# Mutating an antibody against a glutaredoxin domain-containing protein

The target was a glutaredoxin domain-containing protein from Bacillota.

Target sequence: MVTFYGSHICGGCREAKELFAQKGFSDFQFVEITESTDNLRAFLQLRDHREELRQAREAGMIGIPCFVREDGSITLEAADVLKEAGLGC

Starting antibody Fv, with each chain numbered sequentially: VH: EVQLVESGGGLVQPGRSLRLSCTASGFKLSDYYMDWVRQAPGKGLEWVAEIESNYRKVHTEYAESVKGRFTISRDDSKSIVYLQMNSLRTEDTALYYCTRLGRSGFSGSQRLGMDVWGKGTTVTVSS VL: DIQMTQSPSSVSASVGDRVTITCRASQSIVSYLNWYQQKPGKAPKLLIYKAFFLQSGVPSRFSGSGSGTDFTLTISSLQPEDFASYFCQQTVFTPYTFGGGTKVEME

Computed backbone of the complex, before any changes:
């Protein structure tokens, strides 16, 4: 199960959800960071410290969608998640 | 100025090996996914391989036609991407481009378009 | 693998013409569609990424539209420097497949 940090008002997050729905991928927990300060705080632990988010920090971007795998590794690409689930084509 | 320069192409016999190098300048290589794309004479463009950006172990992807024979790697400290090409075949004859996969400032995606290309290096595999 | 079908394969046009090129994906790629220009003896140049967004330094006469499977590149008023080949490419899944190209040539 993948943890999907994002927001319902983020265009990239809506695109990721659309791609997941088109491929029938549902093995994720969506964490909405704009409707819960607890959720936002959890995301900020990643966003402020993880190397995978450094470019987002430097560009002044939030860094969502953000996908955290079970082993703690991060990708910002929904397609990586799908390919790892055997749904990438 | 952002630039990619390929080298290492040449004429080789089938079954031999070549190593291509791509020297990057004007940007931090470790921030970007890097790809190789080839174009056979008079033909279209074919994606060959990708190496992801990561400060740890990086993931690689290959076109089925080259899987098991080609290896992409990077040395971020030297700003170089490599393509090791083993067991070369005549159908590998092409102009090989090093490319940078663009990344979004809007969505955080690293799969936009290939926004920087080198001039390419020619590989000819012929008996 | 996602197949990209591009049409037409060539266009005869004059300076000032509106040129439209289409690209069709064999499955939905959402908006992960890029357009490139290639002149003889040169590397491809990115024009448009994510179906709609103009790459920096590309003239505003170039525009892209579409989503899902059907995409269009439009040159609103063809200029002499626009005679070239154009390629679409999907970047939703590896292998990142390219269309077969469209050659825009002087009438």
């Amino acid at each position: 199960m993948v943890t999907f940090y994002g927001s319902h008002i983020c265009g990239g997050c809506r695109e990721a959800k659309e791609l997941f729905a088109q491929k029938g991928f549902s093995d994720f927990q969506f964490v909405e960071i704009t409707e819960s300060t607890d959720n936002l705080r959890a995301f900020l632990q990643l966003r402020d410290h993880r190397e995978e988010l450094r470019q987002a920090r430097e560009a002044g971007m939030i860094g969502i969608p953000c996908f955290v795998r079970e082993d703690g590794s991060i990708t910002l690409e929904a397609a990586d998640v799908l390919k790892e689930a055997g749904l990438g084509c | 100025e952002v630039q990619l320069v390929e080298s290492g192409g040449g004429l080789v016999q089938p079954g031999r090996s070549l190593r291509l190098s791509c020297t990057a300048s004007g940007f931090k290589l470790s921030d970007y996914y890097m790809d190789w794309v080839r174009q056979a004479p008079g033909k279209g463009l074919e994606w060959v391989a990708e190496i992801e950006s990561n400060y740890r172990k990086v993931h690689t992807e290959y076109a089925e036609s080259v899987k098991g024979r080609f290896t992409i790697s990077r040395d971020d400290s030297k700003s170089i991407v490599y393509l090791q090409m083993n067991s070369l075949r005549t159908e590998d004859t092409a102009l090989y481009y090093c490319t940078r996969l663009g990344r979004s400032g809007f969505s955080g995606s690293q799969r936009l378009g290939m926004d920087v290309w080198g001039k390419g290096t020619t590989v000819t595999v012929s008996s | 693998d996602i197949q990209m079908t591009q049409s037409p394969s060539s266009v005869s046009a004059s300076v000032g013409d509106r040129v439209t090129i289409t690209c069709r994906a064999s499955q939905s790629i959402v908006s992960y569609l890029n357009w490139y220009q290639q002149k003889p003896g040169k590397a491809p140049k990115l024009l448009i990424y994510k179906a709609f967004f103009l790459q920096s330094g590309v003239p505003s006469r170039f525009s892209g539209s579409g989503s899902g499977t059907d995409f269009t590149l439009t040159i609103s008023s063809l200029q002499p420097e626009d005679f070239a080949s154009y390629f679409c490419q999907q970047t939703v899944f590896t292998p990142y497949t390219f269309g077969g190209g469209t050659k825009v040539e002087m009438e």

All structures and binding outcomes here are predictions, with no experimental measurements behind them.

## Round 1: Heavy-chain Tyr55 and Gly105

Phenylalanine in place of both heavy-chain Tyr55 and Gly105 came out behind the starting design in the prediction. Tyr55, in CDR-H2, had rested against target Glu51, while Gly105, in CDR-H3, grazed target Met61. The variant could not be placed reliably, so its contacts offered no explanation. The starting design remained the baseline.

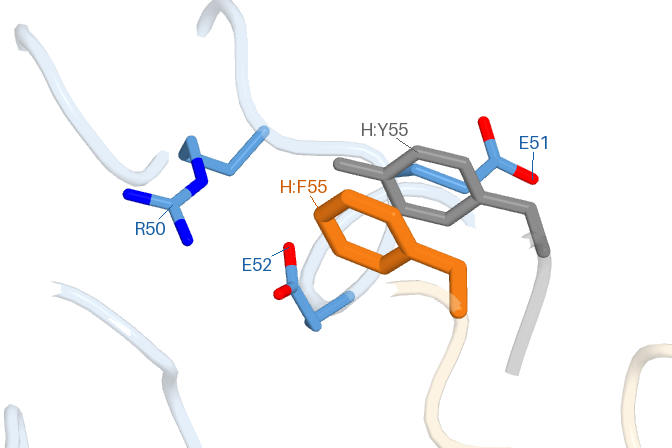
Phenylalanine (orange) in place of heavy-chain Tyr55 (gray), overlaid on the earlier pose beside target Arg50, Glu51 and Glu52 (blue). Each close-up shows one of several predicted models, with close polar atoms joined by dashes; the discussion ignores those that don't recur across predictions.

## Round 2: Heavy-chain Leu29 and Glu52

Phenylalanine in place of heavy-chain Leu29, with arginine in place of Glu52, was predicted to boost binding and became the baseline. Glu52 in CDR-H2 had held a negative charge near target Asp80, and arginine turned that repulsion into a salt bridge. Heavy-chain Tyr33 and Arg111 also gained polar contacts with target Glu77. Position 29 made no lasting contact either way, so the charge reversal was the likelier cause, though it was not tested alone.

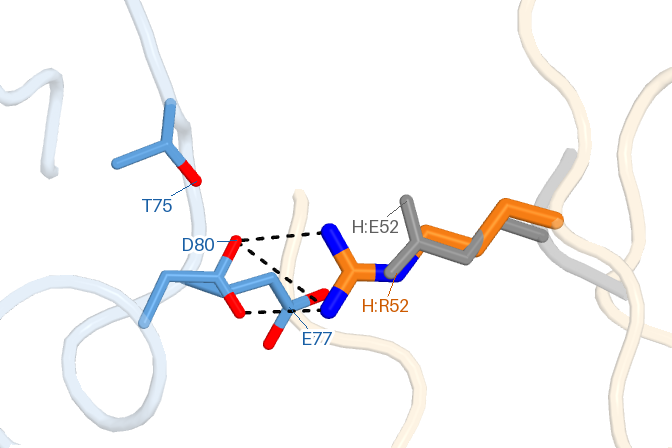
Arginine in place of heavy-chain Glu52, shown in the new pose with target Thr75, Glu77 and Asp80.

## Round 3: Heavy-chain Arg111 and light-chain Tyr32

Glutamate in place of heavy-chain Arg111 and tryptophan in place of light-chain Tyr32 scored far below the baseline and were dropped. Arg111 in CDR-H3 had formed a salt bridge with target Glu77, and Tyr32 in CDR-L1 had brushed target Glu15. No reliable binding geometry emerged. An acid facing Glu77 was a plausible culprit, but the bulkier tryptophan may have contributed.

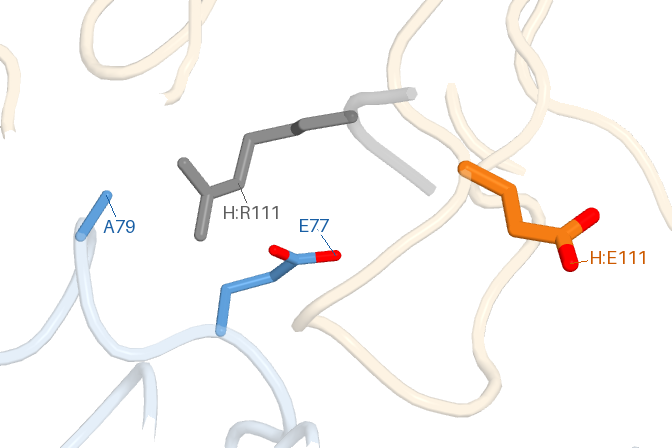
Glutamate in place of heavy-chain Arg111, overlaid on the earlier pose near target Glu77 and Ala79.

## Round 4: Heavy-chain Tyr32 and Arg56

Histidine in place of heavy-chain Tyr32 and glutamine in place of Arg56 ranked better, and both were kept. Position 32 in CDR-H1 had no persistent contact before or after, and Gln56 in CDR-H2 only skimmed target Glu51, where arginine had packed. Meanwhile, heavy-chain Phe106 settled against target Gln55, Ala56 and Met61, suggesting an indirect benefit that could not be assigned to either mutation.

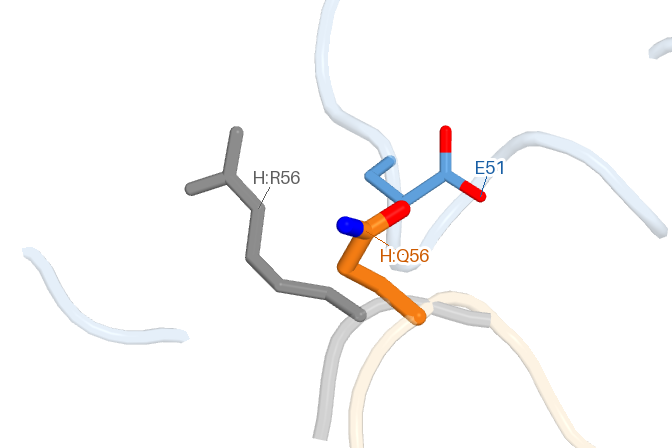
Glutamine in place of heavy-chain Arg56, beside target Glu51.

## Round 5: Heavy-chain Gln56 and Phe106

Histidine in place of heavy-chain Gln56, with methionine in place of Phe106, ranked about level with the baseline, which stayed. His56 lost the light contact with target Glu51. In CDR-H3, methionine gave up the ring's packing against target Gln55, Ala56, Met61 and Leu76, merely grazing Met61 and Ile64. New contacts, including a salt bridge from heavy-chain Lys28 to target Glu58, may have compensated.

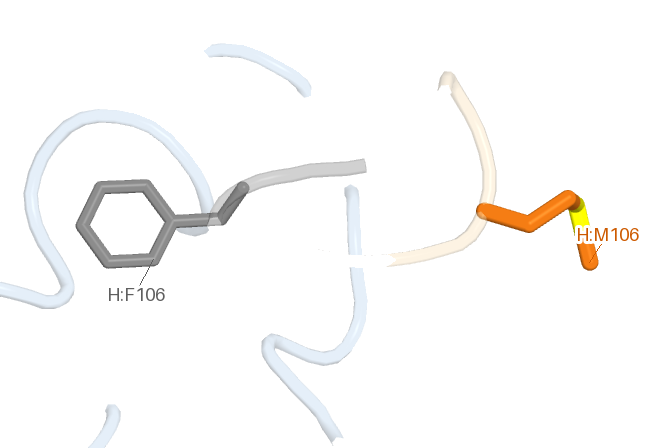
Methionine in place of heavy-chain Phe106, with the old binder overlaid on the new pose.

## Round 6: Heavy-chain Arg52

Tyrosine in place of heavy-chain Arg52 was predicted to diminish binding sharply and was discarded. The salt bridge to target Asp80 vanished, and tyrosine found no stable partner. The antibody also shifted, and heavy-chain Tyr33 lost its hold on target Glu77. This single mutation suggested that the arginine helped anchor the pose.

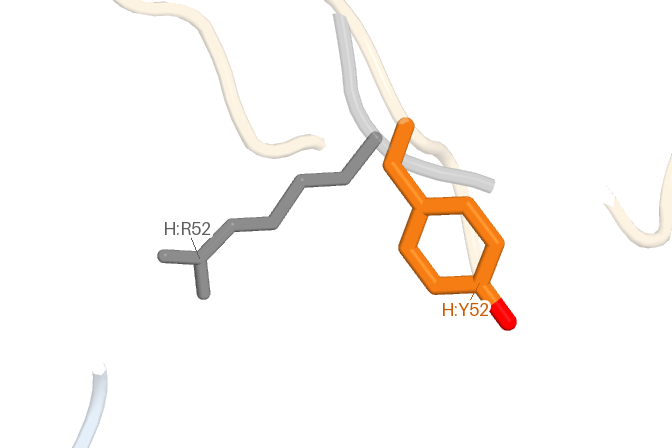
Tyrosine in place of heavy-chain Arg52, with the old binder overlaid on the new pose.

## Round 7: Heavy-chain Ser53

Proline in place of heavy-chain Ser53 came out ahead in the prediction and joined the baseline. Serine had hydrogen-bonded to target Gln55, whereas proline made no lasting contact. Heavy-chain Phe106 lost packing too, but Lys28 and Asp31 in CDR-H1 gained salt bridges to target Glu58 and Arg54, respectively. Proline restricts the backbone and may have favored a useful CDR-H2 shape, although the mixed contact changes left the cause open.

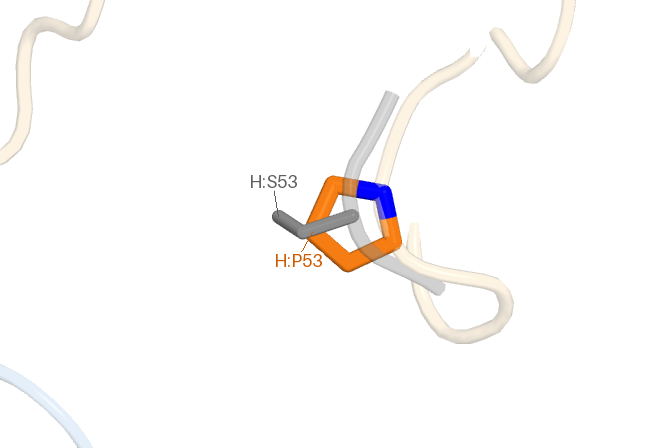
Proline in place of heavy-chain Ser53, with the old binder overlaid on the new pose.

## Round 8: Heavy-chain Tyr55

With alanine in place of heavy-chain Tyr55, the design ranked worse, so tyrosine stayed. Tyrosine had lain against target Glu51 and Glu52 and hydrogen-bonded to Gln55. Alanine retained only the Glu51 contact, probably because a methyl group could not span that stretch of helix.

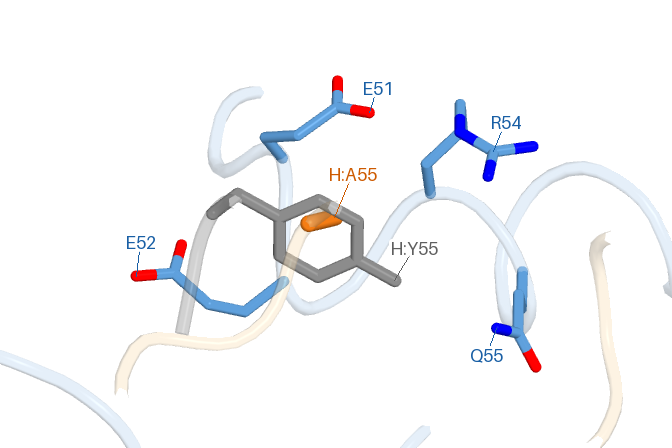
Alanine in place of heavy-chain Tyr55, near target Glu51, Glu52, Arg54 and Gln55.

## Round 9: Heavy-chain Gly105 and Ser107

Phenylalanine in place of both heavy-chain Gly105 and Ser107 scored above the baseline, and the pair was carried forward. Where glycine had hardly reached target Met61, Phe105 nestled against Gln55, Ala56 and Met61. Position 107 traded faint contacts with target Met61, Ile64 and Pro65 for another with Gly12. Covering a partly nonpolar patch with Phe105 was the likelier benefit, though it was not isolated. The same mutation had been in round 1's losing pair, so context may have mattered.

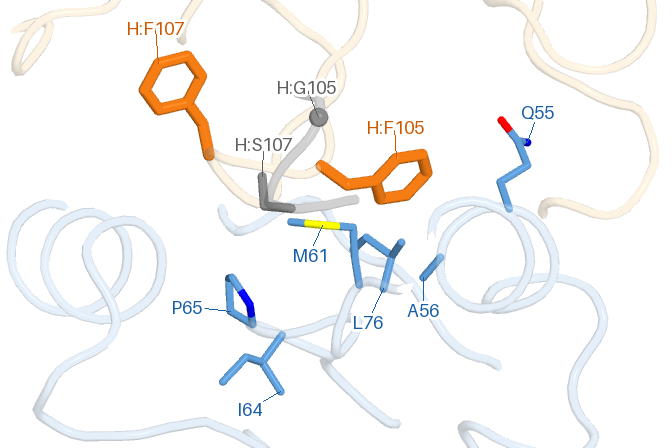
Phenylalanine in place of heavy-chain Gly105 and Ser107, with target Gln55, Ala56, Met61, Ile64, Pro65 and Leu76.

## Round 10: Heavy-chain His32 and Tyr55

Tyrosine in place of heavy-chain His32 and phenylalanine in place of Tyr55 left the prediction essentially unchanged and were not adopted. Position 32 still had no steady partner. Phe55 lost the hydrogen bond to target Gln55 but preserved packing against Glu51 and Glu52. Together with the alanine result, this suggested that the ring mattered more than its hydroxyl.

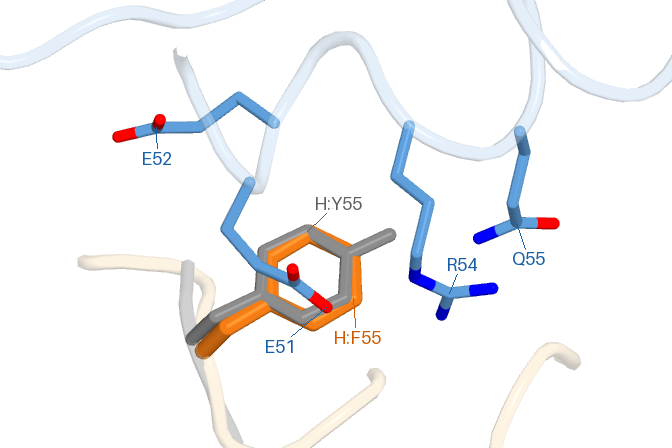
Phenylalanine in place of heavy-chain Tyr55, near target Glu51, Glu52, Arg54 and Gln55.

## Round 11: Heavy-chain Leu101

Glutamate in place of heavy-chain Leu101 scored roughly even with the baseline, and leucine was retained. Neither side chain engaged the target consistently from this CDR-H3 position, which may explain why the added charge was tolerated.

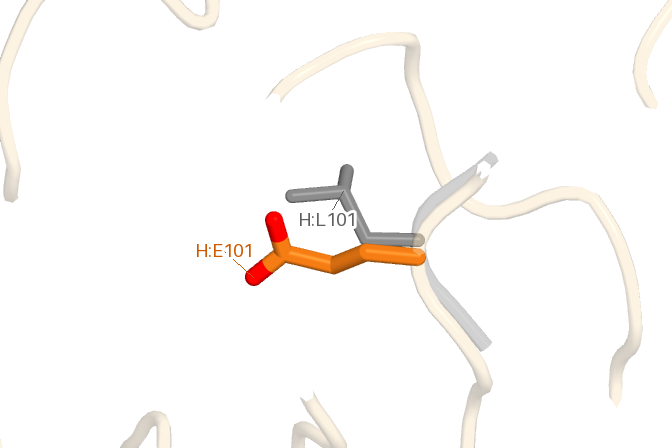
Glutamate in place of heavy-chain Leu101.

## Round 12: Heavy-chain Gln110 and light-chain Ser28

Aspartate in place of both heavy-chain Gln110 and light-chain Ser28 came out far behind in the prediction and was set aside. Position 110 in CDR-H3 lost its backbone hydrogen bond to target Glu77, and heavy-chain Lys57 lost a salt bridge to target Asp71, although heavy-chain Arg111 gained one to Glu77. Asp28 in CDR-L1 kept serine's hydrogen bond to target Gln22 and added packing. That made Asp110, an acid in acidic surroundings, the stronger suspect.

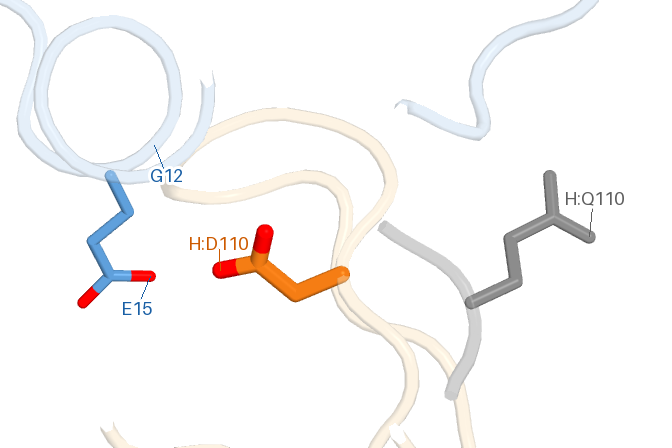
Aspartate in place of heavy-chain Gln110, shown in the new pose with target Gly12 and Glu15.

## Round 13: Heavy-chain Asp31 and light-chain Val30

Glutamate in place of heavy-chain Asp31, with alanine in place of light-chain Val30, ranked far worse, and the baseline held. Glu31 reproduced aspartate's contacts, including the salt bridge to target Arg54. In CDR-L1, however, valine had fitted against target Glu15, Glu18 and Leu19, while alanine scarcely reached Leu19. Lost packing on this helix was the most plausible explanation, though neither mutation was tried alone.

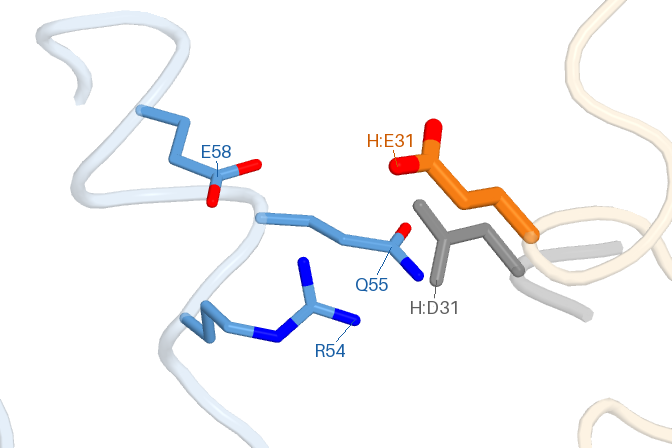
Glutamate in place of heavy-chain Asp31, beside target Arg54, Gln55 and Glu58.

## Round 14: Heavy-chain Tyr55 and Lys57

Phenylalanine in place of heavy-chain Tyr55 and glycine in place of Lys57 were predicted to diminish binding, so neither was kept. Phe55 touched target Glu51 and Gln55 without the hydrogen bond. Glycine erased lysine's salt bridge to target Asp71 and its packing against Arg69 and Ser73. Since Phe55 had been tolerated in round 10, removing this CDR-H2 lysine probably cost more.

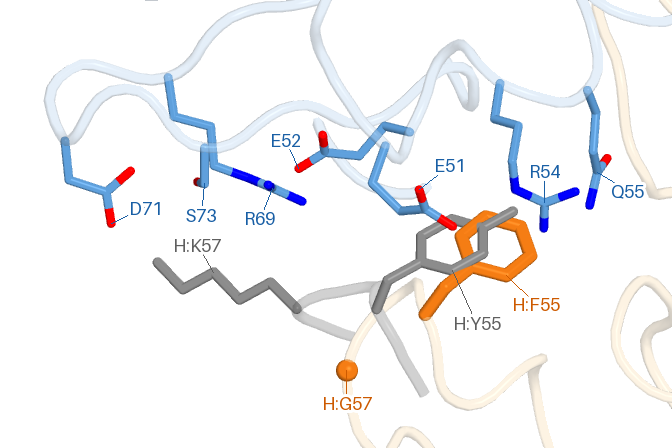
Phenylalanine in place of heavy-chain Tyr55 and glycine in place of Lys57, with target residues including Glu51, Gln55, Arg69, Asp71 and Ser73.

## Round 15: Heavy-chain Arg52

Glycine in place of heavy-chain Arg52 scored below the baseline and was rejected. Like tyrosine, it lost the salt bridge to target Asp80 and made no stable contact of its own. With both a large and a tiny neutral residue falling short, the positive charge appeared to be the useful feature.

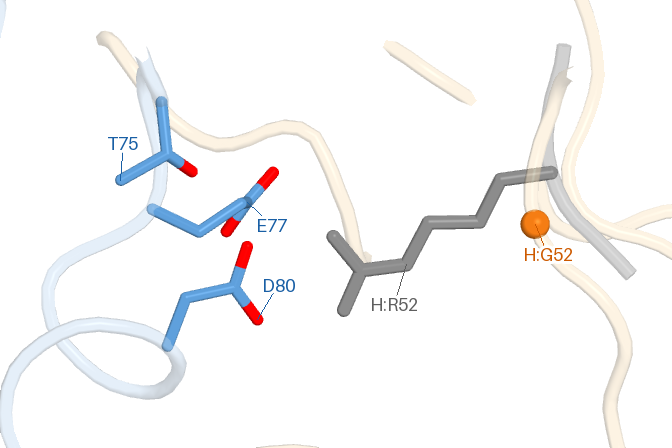
Glycine in place of heavy-chain Arg52, near target Thr75, Glu77 and Asp80.

## Round 16: Heavy-chain Ser109 and light-chain Tyr32

Glutamate in place of heavy-chain Ser109 and aspartate in place of light-chain Tyr32 ranked worse and were not retained. Serine's hydrogen bond from CDR-H3 to target Glu77 disappeared, and tyrosine's bond to target Glu15 gave way to two neighboring negative charges. Heavy-chain Lys57 also lost its bridge to target Asp71. Either new acid could have been responsible.

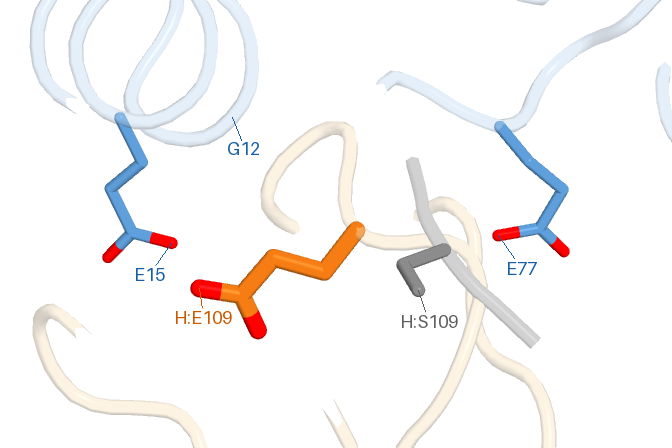
Glutamate in place of heavy-chain Ser109, with target Gly12, Glu15 and Glu77.

## The resulting design

The round 9 design was the best overall, ranking far above the start with a confidently predicted interface. It carried Phe29, His32, Arg52, Pro53, Gln56, Phe105 and Phe107, all heavy-chain mutations.

Final sequence: VH: EVQLVESGGGLVQPGRSLRLSCTASGFKFSDHYMDWVRQAPGKGLEWVAEIRPNYQKVHTEYAESVKGRFTISRDDSKSIVYLQMNSLRTEDTALYYCTRLGRSFFFGSQRLGMDVWGKGTTVTVSS VL: DIQMTQSPSSVSASVGDRVTITCRASQSIVSYLNWYQQKPGKAPKLLIYKAFFLQSGVPSRFSGSGSGTDFTLTISSLQPEDFASYFCQQTVFTPYTFGGGTKVEME

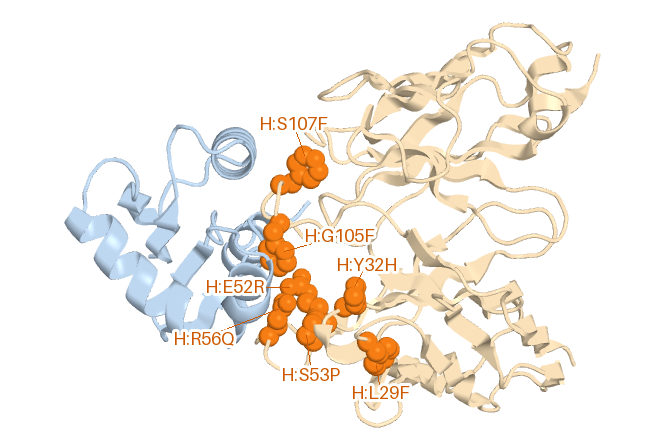
The final complex, with the target in pale blue, the antibody in pale orange and the mutated side chains as orange spheres.

## What this target wants from a binder

The predictions favored positive charges facing the target's acids. The clearest case was heavy-chain Arg52 opposite target Asp80. Paired mutations also supported heavy-chain Arg111 near target Glu77 and Asp80, and heavy-chain Lys57 near target Asp71.

They also favored side chains large enough to cover the target's surface: an aromatic ring at heavy-chain 55 against target Glu51 and Glu52, probably another at heavy-chain 105 by target Ala56 and Met61, and probably valine's bulk at light-chain 30 against target Leu19. Proline was preferred to serine at heavy-chain 53, perhaps for loop shape. Light-chain Phe93 packed broadly around target Leu82, but its importance was never tested.

The changes to avoid, by these predictions, were removing the charge at heavy-chain 52 and shrinking heavy-chain 55 to alanine. With the less certain evidence of paired mutations, the same went for trimming heavy-chain 57 or light-chain 30, and for placing acids at heavy-chain 109 to 111 or light-chain 32, near target Glu77 and Glu15.